# Substitutions in an antibody Fv against a rice cystatin

The target was the cystatin domain of cysteine proteinase inhibitor 1 from Oryza sativa subsp. japonica.

Target sequence: GGVEPVGNENDLHLVDLARFAVTEHNKKANSLLEFEKLVSVKQQVVAGTLYYFTIEVKEGDAKKLYEAKVWEKPWMDFKELQEFKPVD

Starting Fv, numbered sequentially along each chain: VH: EVQLVQSGAEVKKPGESLKISCKGSGYTFTDYFTGWVRQMPGKGLEWMGDILPFLDLTYYSEKFKVQVTISADKSISTAYLQWSSLKASDTAMYYCARSSGETSGALDYWGQGTLVTVSS VL: DIVMTQTPLSLSVTPGQPASISCRSSQSLLNRYGQNALHWYLQKPGQSPQLLIYEASKRYEGVPDRFSGSGSGTDFTLKISRVEAEDVGVYYCMQIRRLPLTFGQGTKVEIK

Folding the sequences together gives this model.
Amino acid sequence: GGVEPVGNENDLHLVDLARFAVTEHNKKANSLLEFEKLVSVKQQVVAGTLYYFTIEVKEGDAKKLYEAKVWEKPWMDFKELQEFKPVD
Amino acid sequence: EVQLVQSGAEVKKPGESLKISCKGSGYTFTDYFTGWVRQMPGKGLEWMGDILPFLDLTYYSEKFKVQVTISADKSISTAYLQWSSLKASDTAMYYCARSSGETSGALDYWGQGTLVTVSS
Amino acid sequence: DIVMTQTPLSLSVTPGQPASISCRSSQSLLNRYGQNALHWYLQKPGQSPQLLIYEASKRYEGVPDRFSGSGSGTDFTLKISRVEAEDVGVYYCMQIRRLPLTFGQGTKVEIK
Repeated sequence: GGVEPVGNENDLHLVDLARFAVTEHNKKANSLLEFEKLVSVKQQVVAGTLYYFTIEVKEGDAKKLYEAKVWEKPWMDFKELQEFKPVD
Repeated sequence: EVQLVQSGAEVKKPGESLKISCKGSGYTFTDYFTGWVRQMPGKGLEWMGDILPFLDLTYYSEKFKVQVTISADKSISTAYLQWSSLKASDTAMYYCARSSGETSGALDYWGQGTLVTVSS
Repeated sequence: DIVMTQTPLSLSVTPGQPASISCRSSQSLLNRYGQNALHWYLQKPGQSPQLLIYEASKRYEGVPDRFSGSGSGTDFTLKISRVEAEDVGVYYCMQIRRLPLTFGQGTKVEIK
């Protein structure tokens, strides 16, 4: 399906997925980003749901924005970080 | 509407190669898993594996992983199931089916089946 | 692998009477959100399988309301409130909680 905005950035499940994205990135990149805020969410139905997050993180004393893609198949309790990159 | 149309029946000898096809129409083919299910004569259903072209993901049941190759051609909305060397025990009906996130991964549309007969 | 066990394997029903098919899994099919990753299919004679029930209890579009699914975790039931001639075939449950995806052995339903 198409990419559509999700108007509930306070949804606990979505926030948990956004935190997962930061944690997975830190593991893979050996970095210490701290999740601060889920700024926005878009979603795309792809054999499950592909979420497009904009996440505010803290790196040292600086706040930065990152984009993340997380693919979820909830029936399997499966999630996977597909992409994590700074916002230009 | 949504359809999966499979290639026609095959009669083969052991040792021959084979590639059967499953063409999806009426939906965005690459957004869904296309799975392959085997049904041996008089037997039940067995999941063989599936492919999700949008994310370039292919999964196999370990039983079938070395026996078949699952692939897709996005440009013609077609998934394939392929053997490099058929055995008599490969004689079966083979179905393709679409898996949908809207139905929690259920196989909501099925092809008509391709009968493969392998005999000396 | 999750083993799916159906009972009975064969069922002969008088037209208009109810039928009940059991499906049991070797591991729980519940996810963390309380959803059961279990689906039911019917394969009529000479036809491809068709989806009847998804997520244990949700009826797929176009499926008559005489079909219902229930159960949770490891024990699931498909019920047909009044069996009709068109309901003849083999019923399969399928788990999709974990790879590899697995089906039950099938339950053949006949009219007597």

All structures, and every verdict on whether a substitution strengthened, weakened or maintained binding, were computed rather than measured.

1. The first candidate combined heavy-chain L57→D with light-chain A37→L/R97→V, and the modelled interface deteriorated sharply. In the starting design, heavy-chain L57 in CDR-H2 rested against target W71, and light-chain A37 in CDR-L1 grazed target W75. Light-chain R97 in CDR-L3 lay against target M76 and D77, hydrogen-bonding to the backbone of the former and forming a salt bridge with the latter. The candidate could not be placed reliably on the target, so its contacts were unknown and no single substitution could be blamed.

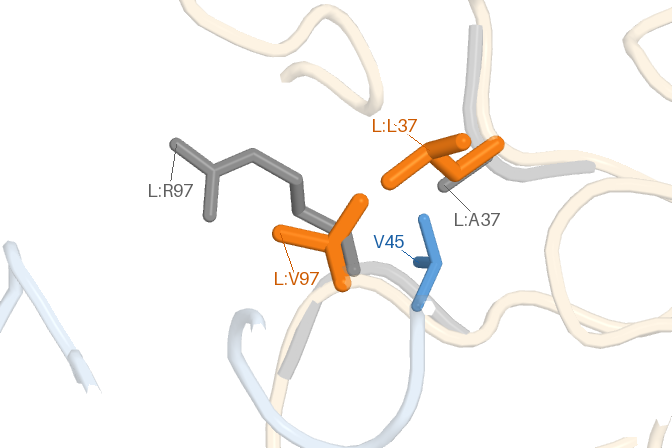
Light-chain A37→L/R97→V near target V45, with the old binder laid onto the new pose, old side chains in gray, new ones in orange and target residues in blue. Each close-up shows one of several predicted models, with close polar atoms joined by dashes; the text follows the consensus of the predictions, so the two can differ.

2. With light-chain R32→K in CDR-L1, the modelled interface probably deteriorated. Like arginine, lysine touched target D77, bonded to it through the backbone and held a positive charge near target K79. The differences lay elsewhere: heavy-chain L52 and F54 left target V46, and light-chain N31 left target W75, while CDR-H3 gained contacts around target V45 and V46. Nothing at the substituted position explained the result, and the starting design was kept.

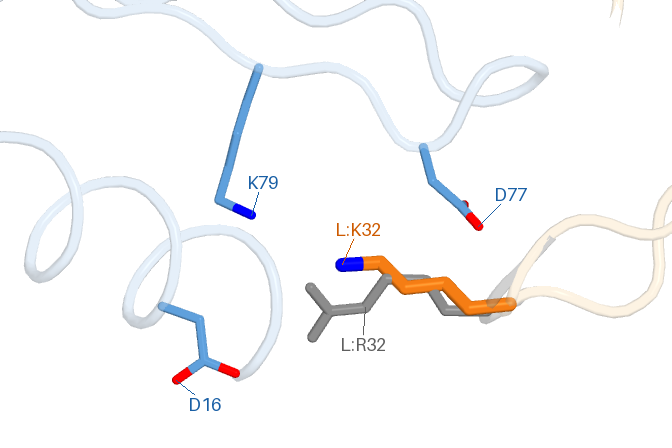
Light-chain R32→K with target D16, D77 and K79.

3. Pairing heavy-chain S104→Y with light-chain N31→Q left the modelled interface about the same. In CDR-H3, tyrosine reached target P74 as well as the W75 that serine had touched. In CDR-L1, glutamine stayed against target W75 but lacked asparagine's hydrogen bond to the backbone of target P74. A gain may have offset a loss, or neither may have mattered much. The pair was not carried forward.

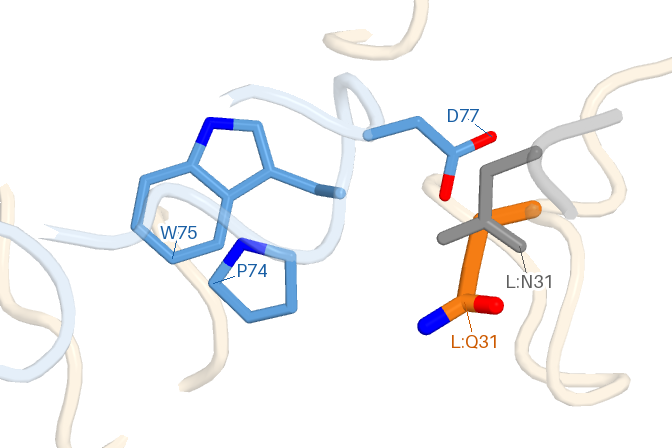
Light-chain N31→Q beside target P74, W75 and D77.

4. Heavy-chain F54→V and light-chain R32→S together made no appreciable difference to the modelled interface. In CDR-H2, the small valine only brushed target V46, against which the phenylalanine ring had rested. Serine gave up arginine's packing against target D77 but kept the backbone hydrogen bond, added another to that residue and removed the positive charge near target K79. Better polar chemistry may have balanced poorer packing. Neither substitution was kept from this candidate.

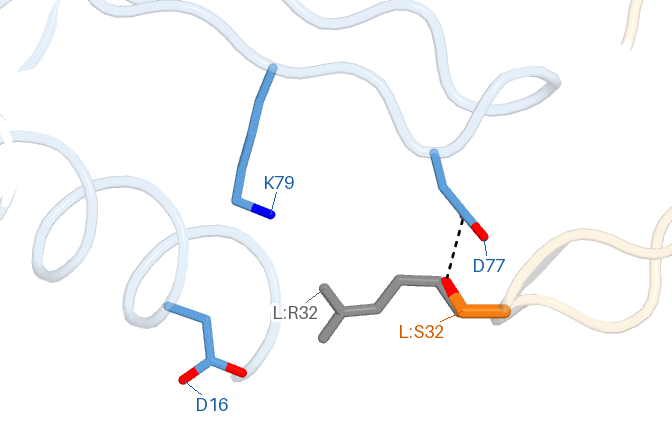
Light-chain R32→S with target D16, D77 and K79.

5. After light-chain R97→I, the modelled interface probably deteriorated. Isoleucine still lay against target M76, but its hydrocarbon side chain could supply neither the hydrogen bond to that residue's backbone nor the salt bridge to target D77. This suggested that the site preferred a side chain capable of polar bonding. The starting design remained the best design so far.

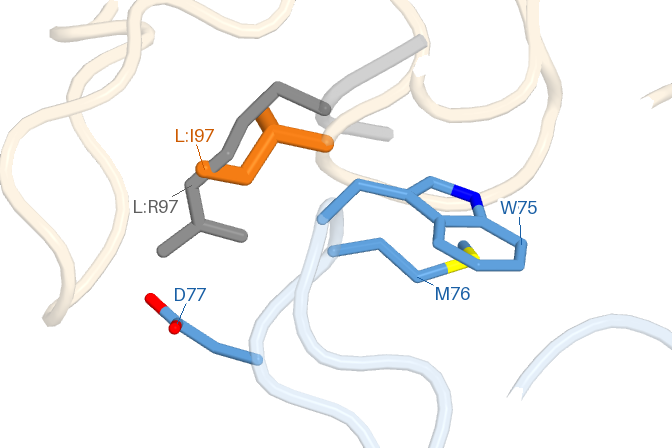
Light-chain R97→I beside target W75, M76 and D77.

6. The next candidate carried heavy-chain D31→E/L57→K, and the modelled interface improved greatly. In CDR-H1, glutamate repeated aspartate's hydrogen bonds to the backbones of target G1 and A47. Lysine preserved leucine's contact with target W71 and added a salt bridge to target E80 and a hydrogen bond to target Q82. Its long carbon chain and charged tip suit an aromatic surface bordered by an acid. Lysine was therefore the likelier contributor, although the substitutions were not tested separately. Both were carried forward in what became the best design so far.

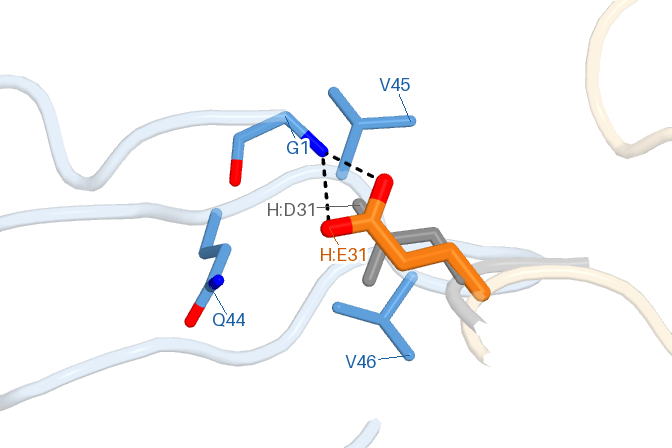
Heavy-chain D31→E with target G1, Q44, V45 and V46.

7. With heavy-chain L52→V/F54→M, both in CDR-H2, the modelled interface deteriorated severely. Valine retained leucine's contacts with target A47 and W71 but no longer reached target V46. Methionine merely skimmed target Q44 and V46, which phenylalanine had covered in the best design so far. Neighbouring heavy-chain residues picked up some contacts, but loosening both side chains over the same patch apparently cost more. The pair was discarded.

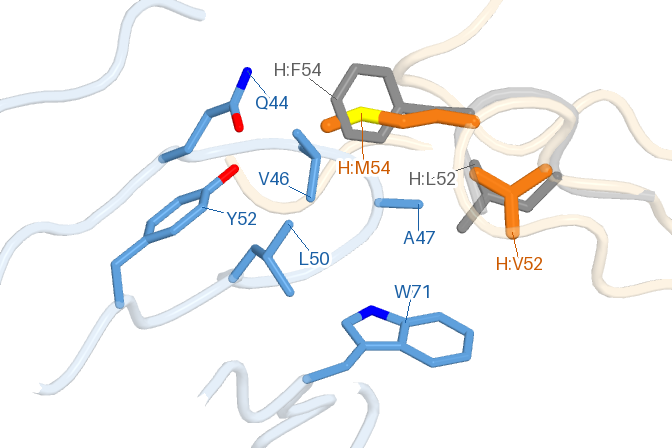
Heavy-chain L52→V/F54→M among target Q44, V46, A47, L50, Y52 and W71.

8. Light-chain Y33→R in CDR-L1 improved the modelled interface slightly. Tyrosine had hydrogen-bonded to target H13 and leaned on target P74. Arginine did both and also formed a salt bridge with target E72, while nearby light-chain N31 gained a hydrogen bond to the backbone of target W75. Adding a complementary charge without sacrificing those earlier contacts plausibly explained the small gain. This candidate became the best design so far.

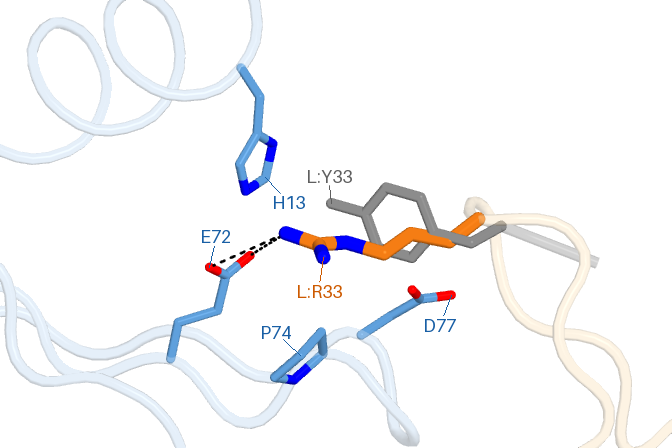
Light-chain Y33→R with target H13, E72, P74 and D77.

9. On its own, heavy-chain S104→G left the modelled interface essentially unchanged. Serine had sat against target W75, whereas glycine, with no side chain, hardly reached it. That serine contact therefore seemed to contribute little. The best design so far stayed as it was.

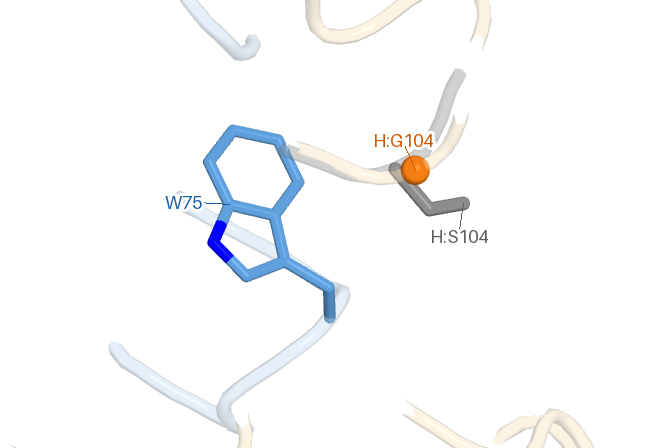
Heavy-chain S104→G beside target W75.

10. When heavy-chain E31→D/F33→L was introduced in CDR-H1, the modelled interface deteriorated. Aspartate kept the bonds to target G1 and A47 and also touched target V46. Phenylalanine had spanned target A47, W71 and K73, but leucine missed K73, and heavy-chain L52 lost its hold on target V46 and A47. The broad aromatic ring may have supported the packing of this whole patch, though its effect was not isolated. Both substitutions were dropped.

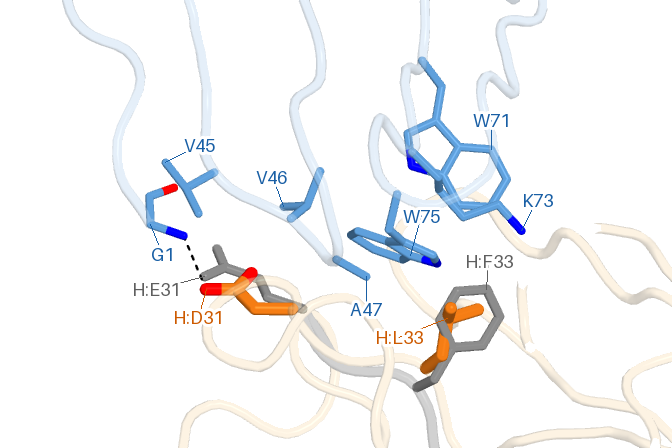
Heavy-chain E31→D/F33→L with target G1, V46, A47, W71 and K73.

11. Heavy-chain S104→G was combined with light-chain R32→S/I96→T, and the modelled interface improved. Serine exchanged arginine's packing and salt bridge with target D77 for a hydrogen bond, kept the backbone bond and removed the like charge near target K79. The glycine, and the threonine in CDR-L3, made only glancing contact with target W75, against which their predecessors had packed. Elsewhere, heavy-chain S100 settled against target A47, and heavy-chain G101 formed a backbone-to-backbone hydrogen bond with it. Smaller side chains may have let CDR-H3 sit closer, but no substitution could be credited alone. All three entered the best design so far.

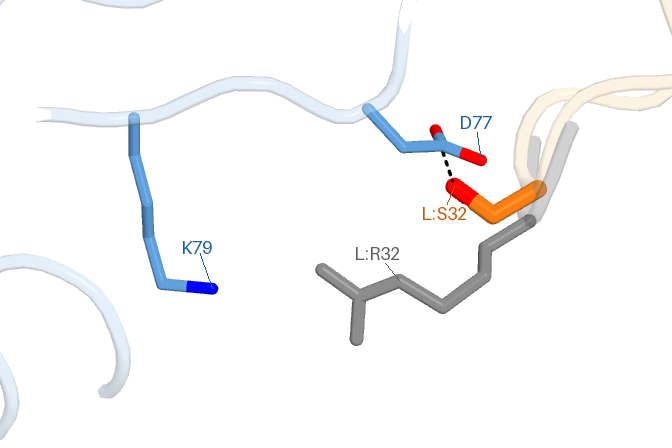
Light-chain R32→S beside target D77 and K79.

12. With heavy-chain F54→E and light-chain S32→R, the modelled interface deteriorated. Glutamate still touched target V46 but lost the ring's contact with target Q44. Arginine packed against target D77 and kept the backbone bond, but lacked serine's additional hydrogen bond and returned a positive charge to the vicinity of target K79. Either that repulsion or an acid placed against a nonpolar valine could have been responsible. The candidate was set aside.

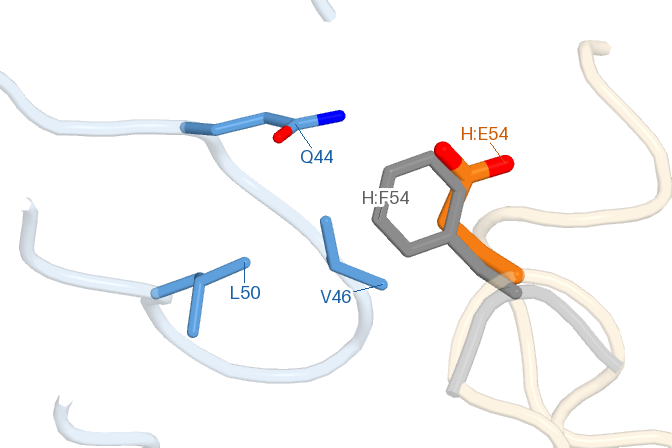
Heavy-chain F54→E with target Q44, V46 and L50.

13. A candidate joining heavy-chain F33→L to light-chain R33→Y/T96→I made the modelled interface deteriorate steeply. Leucine held only target A47, losing phenylalanine's contacts with target W71 and K73. Tyrosine hydrogen-bonded to target H13 and E72 but could not form arginine's salt bridge. Isoleucine regained packing against target W75, while heavy-chain S100 and G101 lost their contacts with target A47. This fitted the idea that a smaller residue at light-chain position 96 helped CDR-H3 approach, without proving it. None of these substitutions was retained.

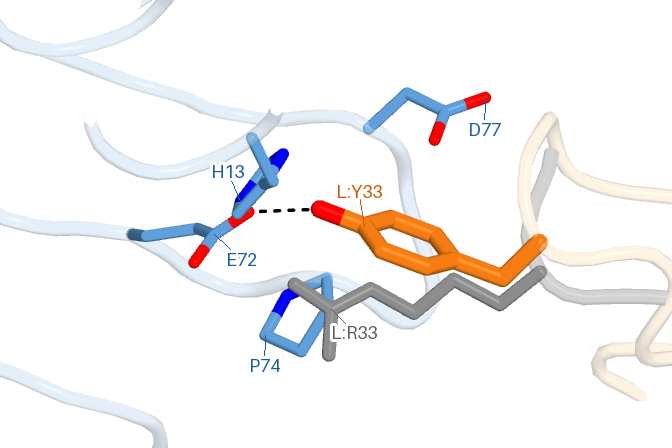
Light-chain R33→Y with target H13, E72, P74 and D77.

14. The modelled interface held roughly steady with light-chain R33→T/R97→H. Threonine made no lasting contact where arginine had engaged target H13, E72 and P74. Histidine lost the salt bridge to target D77 and the bond to the backbone of target M76, but lay against M76 and hydrogen-bonded to the backbone of target W75. The contacts did not readily explain why such losses were tolerated, but neither salt bridge appeared indispensable. The best design so far kept both arginines.

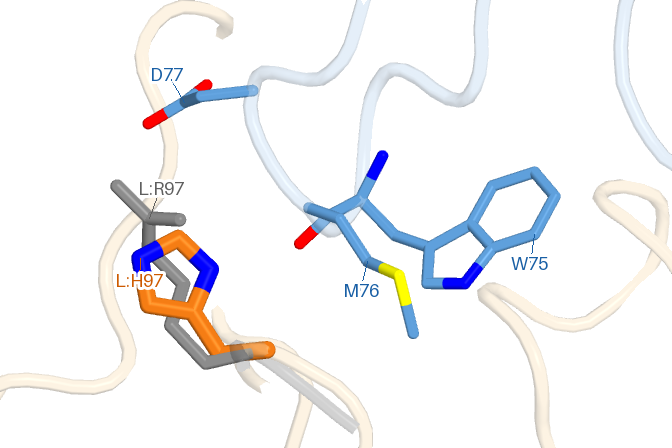
Light-chain R97→H beside target W75, M76 and D77.

15. Heavy-chain G104→I produced no clear change in the modelled interface. Isoleucine packed against target W75, which glycine had scarcely touched, while light-chain R33 lost its hydrogen bond to target H13. As with the earlier tyrosine, extra bulk at this position brought no evident benefit, and glycine stayed.

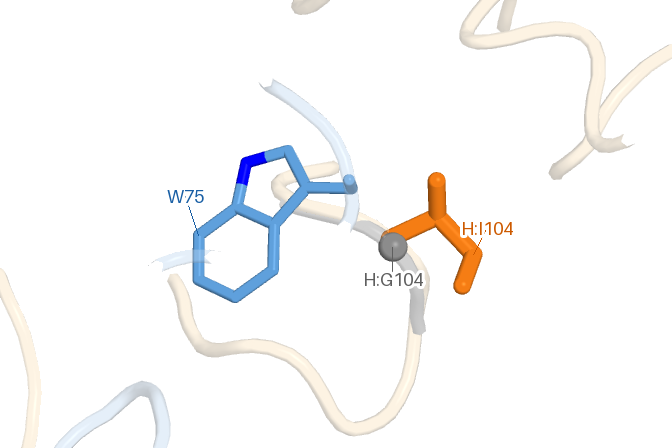
Heavy-chain G104→I beside target W75.

16. Following light-chain N31→R, the modelled interface deteriorated. Asparagine had rested against target W75 and hydrogen-bonded to its backbone, whereas arginine moved both interactions to target P74. Light-chain R33 also lost its bonds to target H13 and E72, and heavy-chain F54 left target Q44. A second long, positive side chain may have crowded or repelled its neighbour in CDR-L1 while giving up the tryptophan contact. Asparagine was retained.

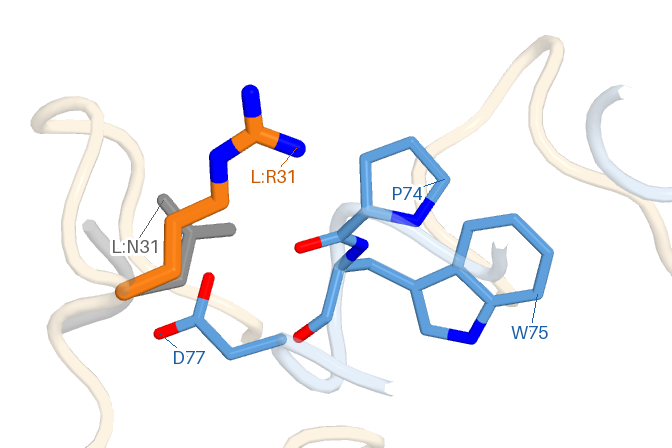
Light-chain N31→R with target P74, W75 and D77.

The best design overall was candidate 11, which differed from the start by heavy-chain D31→E/L57→K/S104→G and light-chain R32→S/Y33→R/I96→T. Its interface was modelled with confidence and was predicted to be far better than that of the starting design.

Final sequences: VH: EVQLVQSGAEVKKPGESLKISCKGSGYTFTEYFTGWVRQMPGKGLEWMGDILPFLDKTYYSEKFKVQVTISADKSISTAYLQWSSLKASDTAMYYCARSSGETGGALDYWGQGTLVTVSS VL: DIVMTQTPLSLSVTPGQPASISCRSSQSLLNSRGQNALHWYLQKPGQSPQLLIYEASKRYEGVPDRFSGSGSGTDFTLKISRVEAEDVGVYYCMQTRRLPLTFGQGTKVEIK

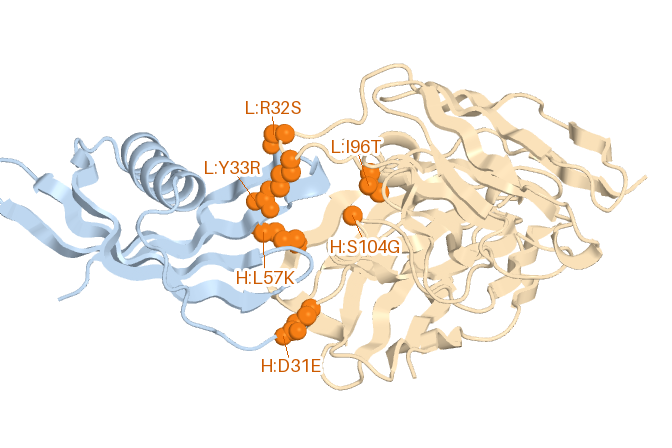
The whole final complex, with the target in pale blue, the binder in pale orange and the side chains that differ from the start as orange spheres.

On the heavy-chain side, the predictions favored large hydrophobic residues over target V46, A47 and W71, supplied by heavy-chain F33, L52, F54 and L55. Around that patch they favored heavy-chain K57, facing target E80 and Q82, in combination with heavy-chain E31. Backbone hydrogen bonds from heavy-chain E31 and G101 held target A47. Heavy-chain position 104 tolerated both small and large residues.

On the light-chain side, the predictions favored mostly polar residues along target E72 to D77. These were a compact light-chain N31 against target W75, a small neutral S32 at target D77 and, by a slight margin, R33 near target E72. Light-chain position 97 appeared to need a hydrogen-bond donor for the target backbone more than a salt bridge, and light-chain L99 covered target M76. The benefit of light-chain S32 and T96 emerged only when they came together with heavy-chain G104.

The predictions disfavored arginine at light-chain position 31 and probably a purely hydrophobic residue at light-chain position 97. They also went against combinations that removed the ring of heavy-chain F33, trimmed heavy-chain L52 and F54 together, or set an acid against target V46 while returning a positive charge beside target K79.